Binder side chains around a loop phenylalanine of lumazine synthase

The most distinctive residue of this site was a phenylalanine in a loop of the target, 6,7-dimethyl-8-ribityllumazine synthase from Chloroflexota. An 89-residue minibinder met it with helices 1 and 4. All structures and binding effects described here were computed, and none was measured.

Target sequence: MANEIIGNLDGQNLRIGVIVSQFNETITARLLKGAREAADSHGIKEENITIVFVPGSFELPAAASKMLETSNWDAVVALGCVIRGETPHFDLVASESARGISEVSRKFGKPVIFGVLTTNNMDQALARSGGFAGNKGFDSMSTAIKMVGVFDGIEKFTNINGAAE

Starting binder: SPPSLEELEAAEKLYFQRGRAYYASPNPDPAEVAEEHSRLLESVGMNDSARRLREVVKNGGDVEEVFEYFTEAADELDEKVDAEREARQ

A model of the two together, with the target as the first chain:
């Protein structure tokens, strides 16, 4: 029988950093609202949430790295919105922000969640930021909470088994 | 013949635009939502997605259940657009 480690939605003792891109602020404000709703729903105390605003999605990885360098956050949620056709740099911003967030997460061994909408149009972004297709910000915060539990479970499993031999 | 990238993008835009309008409506008709969007899906060759959307209404699904299948099809359409764009490089 395989051992299973499954994350939970218990946020009571978590310190979470939230980084919000101000580019497409109408959308990212809706993402932040969703993320805060998820945090509240899962018991994260408001005093344990710190919200940092950056100019655009390209700045998300650097801000995440700075947060994790300077304090012991349990997880970081990066929120942004990049809409195709608003800039000839769409692919660059979308790909480099995603790559940078993944790299920071691995560098610090902490969940850093890529909560950035990369959409083909504004209606798609609106639908996924509190519309019929859900809220990426809510889902990203929920994922952060689950991933803390996954990391904790991995460490506890290793410590129990490693300590015996 | 397979749909062009332009046809896919136009269908995607209209799919999300109409979906948002229906979602914001106080009393959306599940049958109207399903039929209008099934026709869009069929116009770009997504016949299985269209059938599933119509079937949820036929099986008595309420507006919430319709939007669940609507959203699943929206995700499939987005993937189809992205795949076609990538193929054109």
């Amino acid at each position: 029988m395989a051992n299973e480690i499954i994350g939970n939605l218990d946020g009571q003792n978590l310190r979470i950093g939230v980084i919000v891109s101000q580019f497409n602020e109408t959308i990212t404000a809706r993402l932040l609202k969703g993320a805060r709703e998820a945090a509240d729903s899962h018991g994260i105390k408001e005093e344990n949430i710190t919200i940092v605003f950056v100019p655009g999605s390209f700045e998300l990885p650097a801000a995440a790295s700075k947060m994790l360098e300077t304090s012991n956050w349990d997880a970081v949620v990066a929120l942004g919105c990049v809409i195709r056709g608003e800039t000839p740099h769409f692919d660059l911003v979308a790909s480099e922000s995603a790559r940078g967030i993944s790299e920071v997460s691995r560098k610090f061994g902490k969940p850093v969640i890529f909560g950035v909408l990369t959409t083909n149009n504004m209606d798609q972004a609106l639908a996924r930021s509190g519309g019929f297709a859900g809220n990426k910000g809510f889902d990203s915060m929920s994922t952060a909470i689950k991933m803390v539990g996954v990391f904790d479970g991995i460490e506890k499993f290793t410590n129990i088994n490693g300590a015996a031999e | 013949s397979p749909p062009s990238l332009e046809e896919l993008e136009a269908a995607e835009k209209l799919y999300f635009q109409r979906g948002r309008a229906y979602y914001a409506s106080p009393n959306p008709d599940p049958a109207e939502v399903a039929e209008e969007h099934s026709r869009l899906l069929e116009s770009v060759g997504m016949n299985d997605s269209a059938r599933r959307l119509r079937e949820v209404v036929k099986n008595g699904g309420d507006v919430e259940e319709v939007f669940e299948y609507f959203t699943e099809a929206a995700d499939e359409l987005d993937e189809k657009v992205d795949a076609e764009r990538e193929a054109r490089q």

At the start, that phenylalanine, Phe132, was surrounded by the binder's Phe16, Arg20, Tyr23, Phe67 and Phe70. Nearby, the binder's Glu12 and Asp78 hydrogen-bonded to the target's Asn120 and Gln124, and binder Asp75 paired with target Arg128. Each step made replacements in the reference, meaning the best binder so far, and was compared with it.

When Lys13Glu/Phe70Trp was applied in the first step, predicted binding fell sharply. Lys13 had only grazed the target's Asn121, while Phe70 had rested against Phe132. The variant could not be placed reliably on the target. The larger indole may have crowded Phe132, but the charge reversal could also have been responsible.

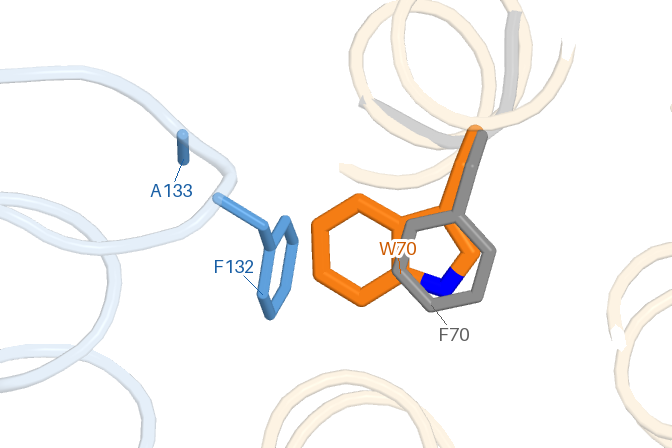
Phe70Trp laid onto the earlier binder's position, with the old side chain gray, the new one orange, and target Phe132 and Ala133 blue. Only one of the repeated predictions is pictured each time, with dashes for its possible hydrogen bonds; the text goes by what most predictions agree on, which may be fewer bonds.

Tyr23Gln/Asp75Trp was predicted to be highly detrimental. It removed both a ring lying against the target's Gly131 and Phe132 and the carboxylate paired with Arg128, and no dependable complex emerged. Either loss might account for this.

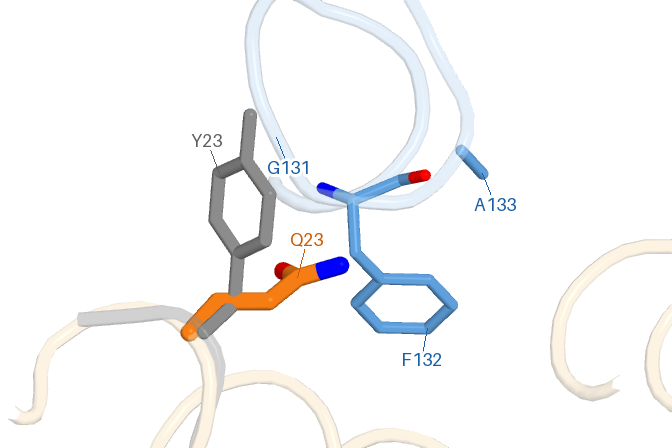
Tyr23Gln laid onto the earlier binder's position, beside target Gly131, Phe132 and Ala133.

Variant Gly19Trp/Tyr23Gln had far lower computed affinity than the reference, and its placement was uncertain. Gly19 had sat at the fringe of target Phe132, where there may have been no room for tryptophan. The Tyr23 ring was again missing, so the two effects could not be separated.

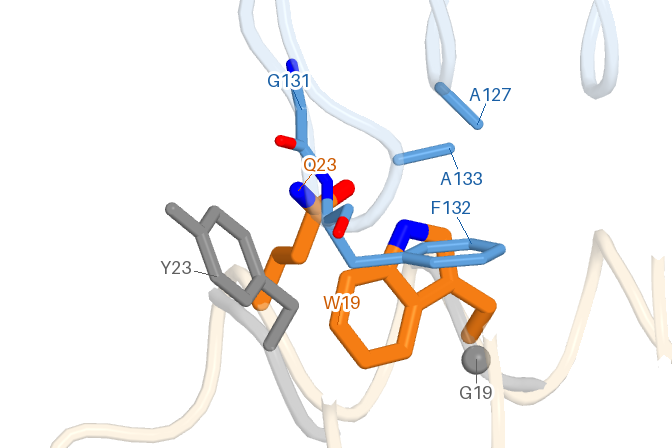
Gly19Trp/Tyr23Gln laid onto the earlier binder's position, with target Ala127, Gly131, Phe132 and Ala133.

With Asp82Glu/Arg85Lys applied, modelled binding dropped steeply. Asp82 had been marginally in contact with the target's Asn120. Arg85 had hydrogen-bonded to that residue while lying against the target's Arg84, despite their like charges. Both replacements preserved charge, yet no convincing arrangement remained, suggesting that side-chain length or shape mattered.

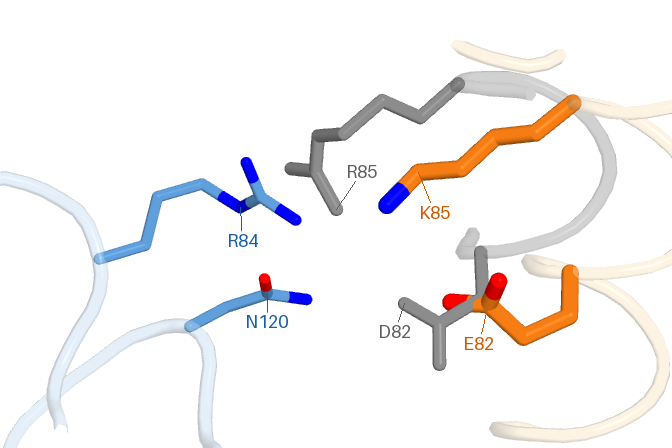
Asp82Glu/Arg85Lys near target Arg84 and Asn120.

Arg85Tyr was predicted to benefit binding and became the reference. Tyrosine kept the contact with target Arg84, although the hydrogen bond to Asn120 disappeared, as did the one from binder Glu12 to target Gln124. A neutral ring can lie against an arginine without repelling it, which probably outweighed those losses.

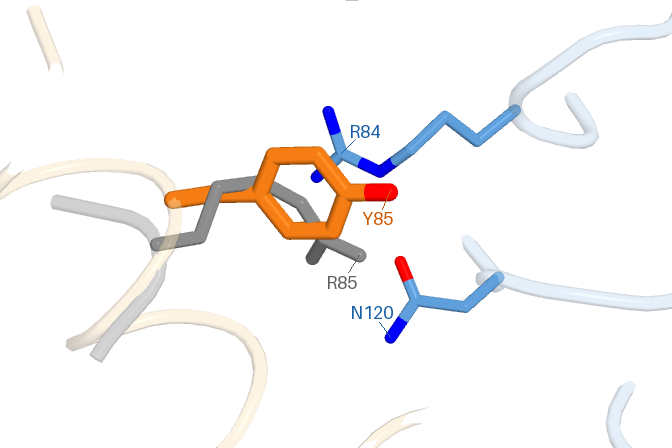
Arg85Tyr near target Arg84 and Asn120.

Variant Arg20Asp had lower predicted affinity than this new reference and was set aside. Arg20 had reached across the target's Asp123, Leu126, Ala127 and Phe132, forming a salt bridge with Asp123. Aspartate touched only Ala127 and Phe132 and hydrogen-bonded to their backbone. Binder Lys13 took over the salt bridge and binder Ala74 met Phe132, but these gains apparently did not repay the loss of arginine's broad contact.

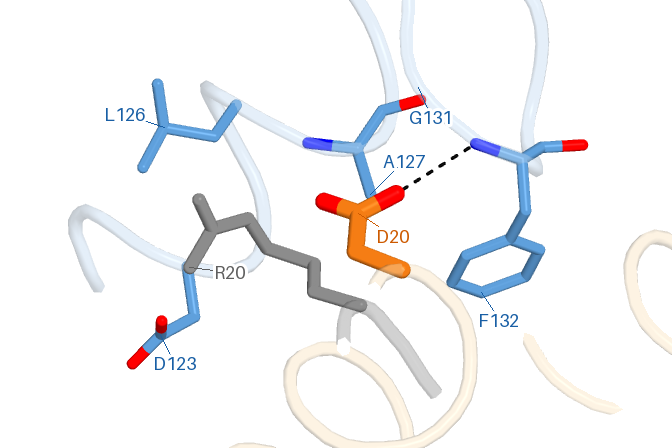
Arg20Asp among target Asp123, Leu126, Ala127, Gly131 and Phe132.

When Tyr85Lys was applied, expected binding went far down. The ring against target Arg84 was gone, and the binder had no well-defined position. Lysine presumably restored the repulsion while lacking the flat surface that both tyrosine and arginine had offered.

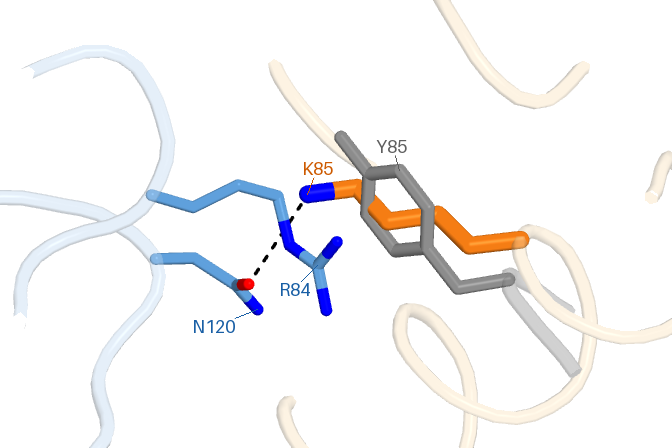
Tyr85Lys near target Arg84 and Asn120.

Gln17Tyr was computed to be very harmful to binding, leaving no trustworthy model of the complex. Gln17 had hardly reached the target's Asp123, so the contacts did not explain so large an effect.

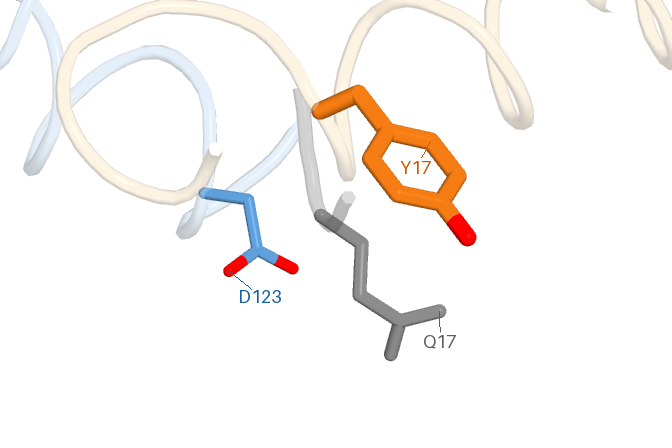
Gln17Tyr laid onto the earlier binder's position, beside target Asp123.

Variant Glu12Ser/Phe70Leu had much higher predicted affinity and became the reference, with Tyr85 retained. Glu12 had hydrogen-bonded to the target's Asn120, whereas serine bonded to Asn121. Leucine kept position 70 against Phe132. Elsewhere, binder Lys13 settled against target Asn121, binder Val81 met Asn120, and binder Asp82 formed a salt bridge with Arg84. The smaller side chains may have let the helices sit more snugly, though neither replacement could be credited alone.

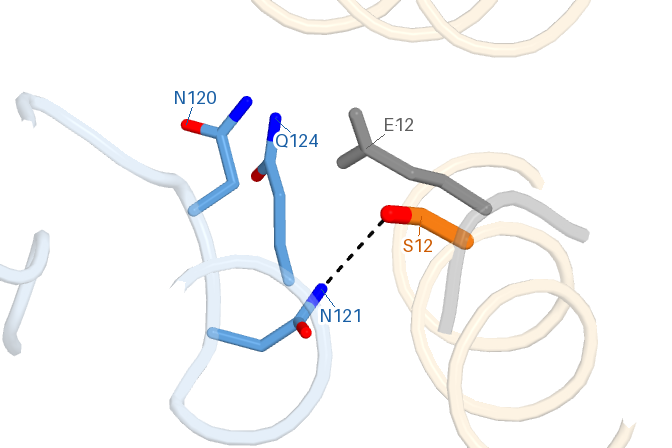
Glu12Ser beside target Asn120, Asn121 and Gln124.

Once Phe67Val was applied, computed binding declined greatly. Phe67 had pressed against the target's Phe132, which the short, branched valine scarcely reached. This probably opened one wall of the hydrophobic pocket around that ring.

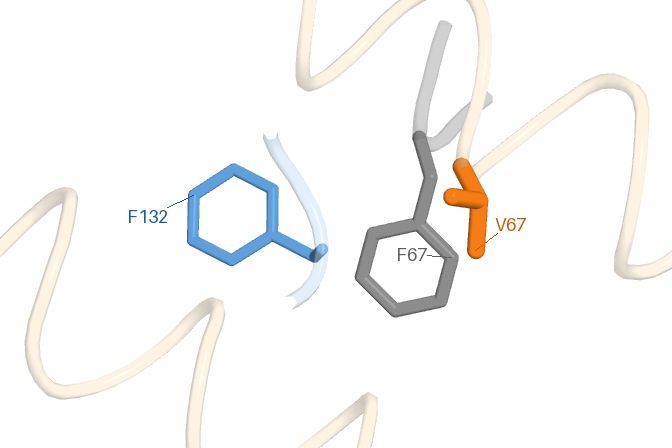
Phe67Val beside target Phe132.

Arg20Asp, now made alongside Ser12 and Leu70, was predicted to be beneficial and was carried forward. It again traded arginine's broad contact and salt bridge to target Asp123 for hydrogen bonds to the backbone of Ala127 and Phe132. This time the aspartate leaned only on Ala127, and binder Tyr15 joined the residues around Phe132. A short carboxylate suits exposed backbone amides, and the intervening replacements may have positioned it better. The same replacement thus had opposite predicted effects in two backgrounds.

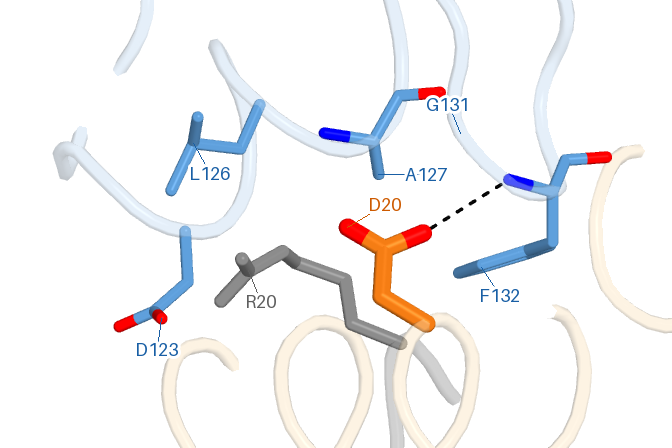
Arg20Asp with target Asp123, Leu126, Ala127, Gly131 and Phe132.

Variant Phe16Arg fell far below the reference in modelled affinity and found no reliable fit. Phe16 had spanned the target's Asp123, Gln124, Ala127 and Phe132, joining helix to loop. Arginine probably could not reproduce that nonpolar surface, and its charge would have been costly to bury.

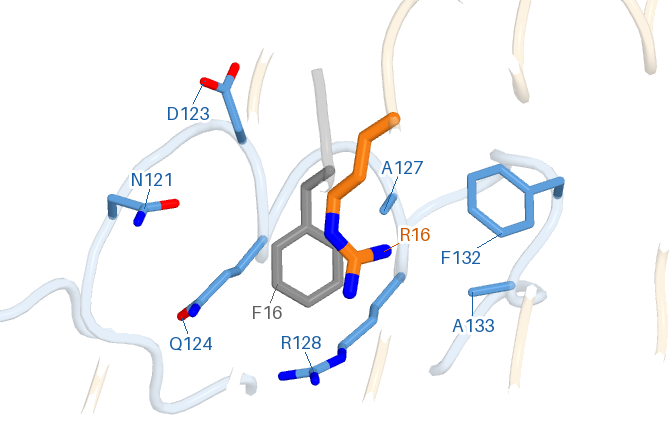
Phe16Arg amid target residues including Asp123, Gln124, Ala127 and Phe132.

When Lys13Tyr was applied, predicted binding weakened severely. Lysine had lain against the target's Asn121, whereas tyrosine lay against Asp123. Losing the Asn121 contact, or a positive charge near the acidic Asp123, may have been the cost. The earlier variant containing Lys13Glu was consistent with this reading.

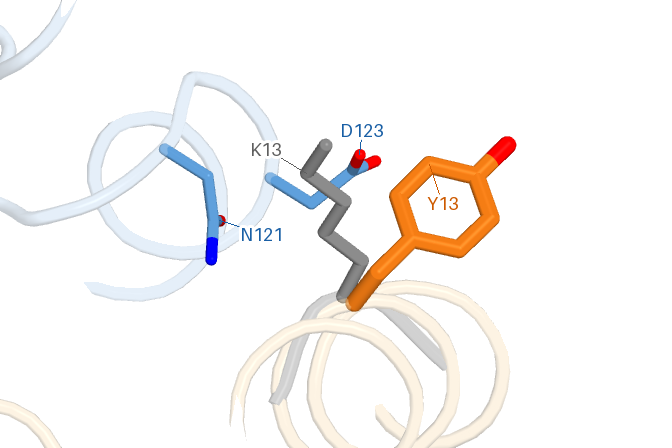
Lys13Tyr beside target Asn121 and Asp123.

Tyr23Arg was expected to be strongly detrimental relative to the reference. Tyrosine had covered the target's Gly131 and Phe132, but arginine held no lasting contact. The binder shifted, and its Asp82 lost the salt bridge to target Arg84. Together with both Tyr23Gln variants, this suggested that the loop favored an aromatic ring here over a flexible polar chain.

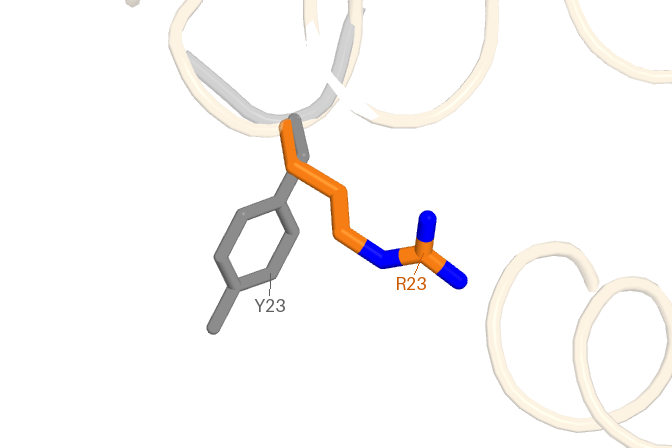
Tyr23Arg with the old binder laid onto the new position, and no target residue near enough to draw.

Variant Ser12Phe had much lower computed affinity than the reference. The hydrogen bond to target Asn121 gave way to a contact with Gln124. Binder Lys13 also left Asn121, and binder Asp20 lost both its hydrogen bond and its close contact with Ala127. The bulky ring seemed to prop helix 1 away from the target.

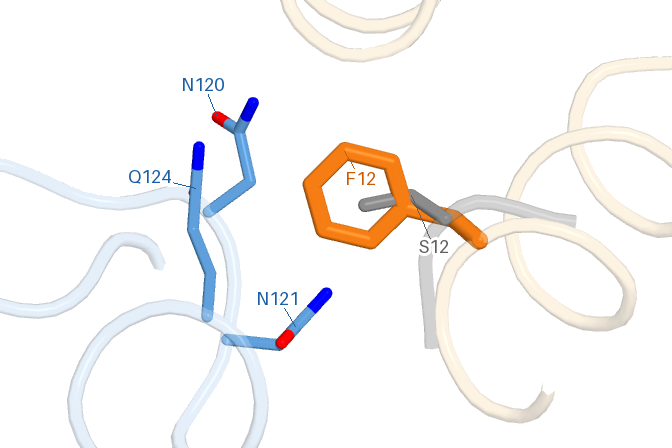
Ser12Phe beside target Asn120, Asn121 and Gln124.

The best design overall carried Glu12Ser/Arg20Asp/Phe70Leu/Arg85Tyr. It was predicted to bind far better than the start, with a confidently modelled interface.

Final binder: SPPSLEELEAASKLYFQRGDAYYASPNPDPAEVAEEHSRLLESVGMNDSARRLREVVKNGGDVEEVFEYLTEAADELDEKVDAEYEARQ

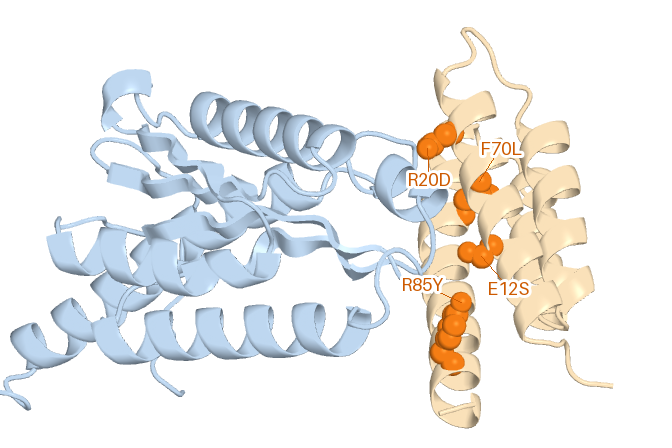
The whole final complex, with the target pale blue, the binder pale orange, and side chains that differ from the start as orange spheres.

Above all, the predictions favored a hydrophobic enclosure for the target's Phe132, built from aromatic rings at binder positions 16, 23 and 67 and completed by Tyr15 and Leu70. They favored a small polar residue at 12 together with leucine at 70 and, in that background, an aspartate at 20 to bond with the target's backbone. At the rim they preferred lysine at 13, glutamine at 17 and a neutral ring at 85 against target Arg84. The best model also paired binder Asp75 and Asp78 with target Arg128, and binder Asp82 with Arg84, although none of these was tested alone. The predictions disfavored shrinking position 67, placing arginine at 16 or 23 or lysine at 85, and introducing bulky rings at 12, 13 or 17.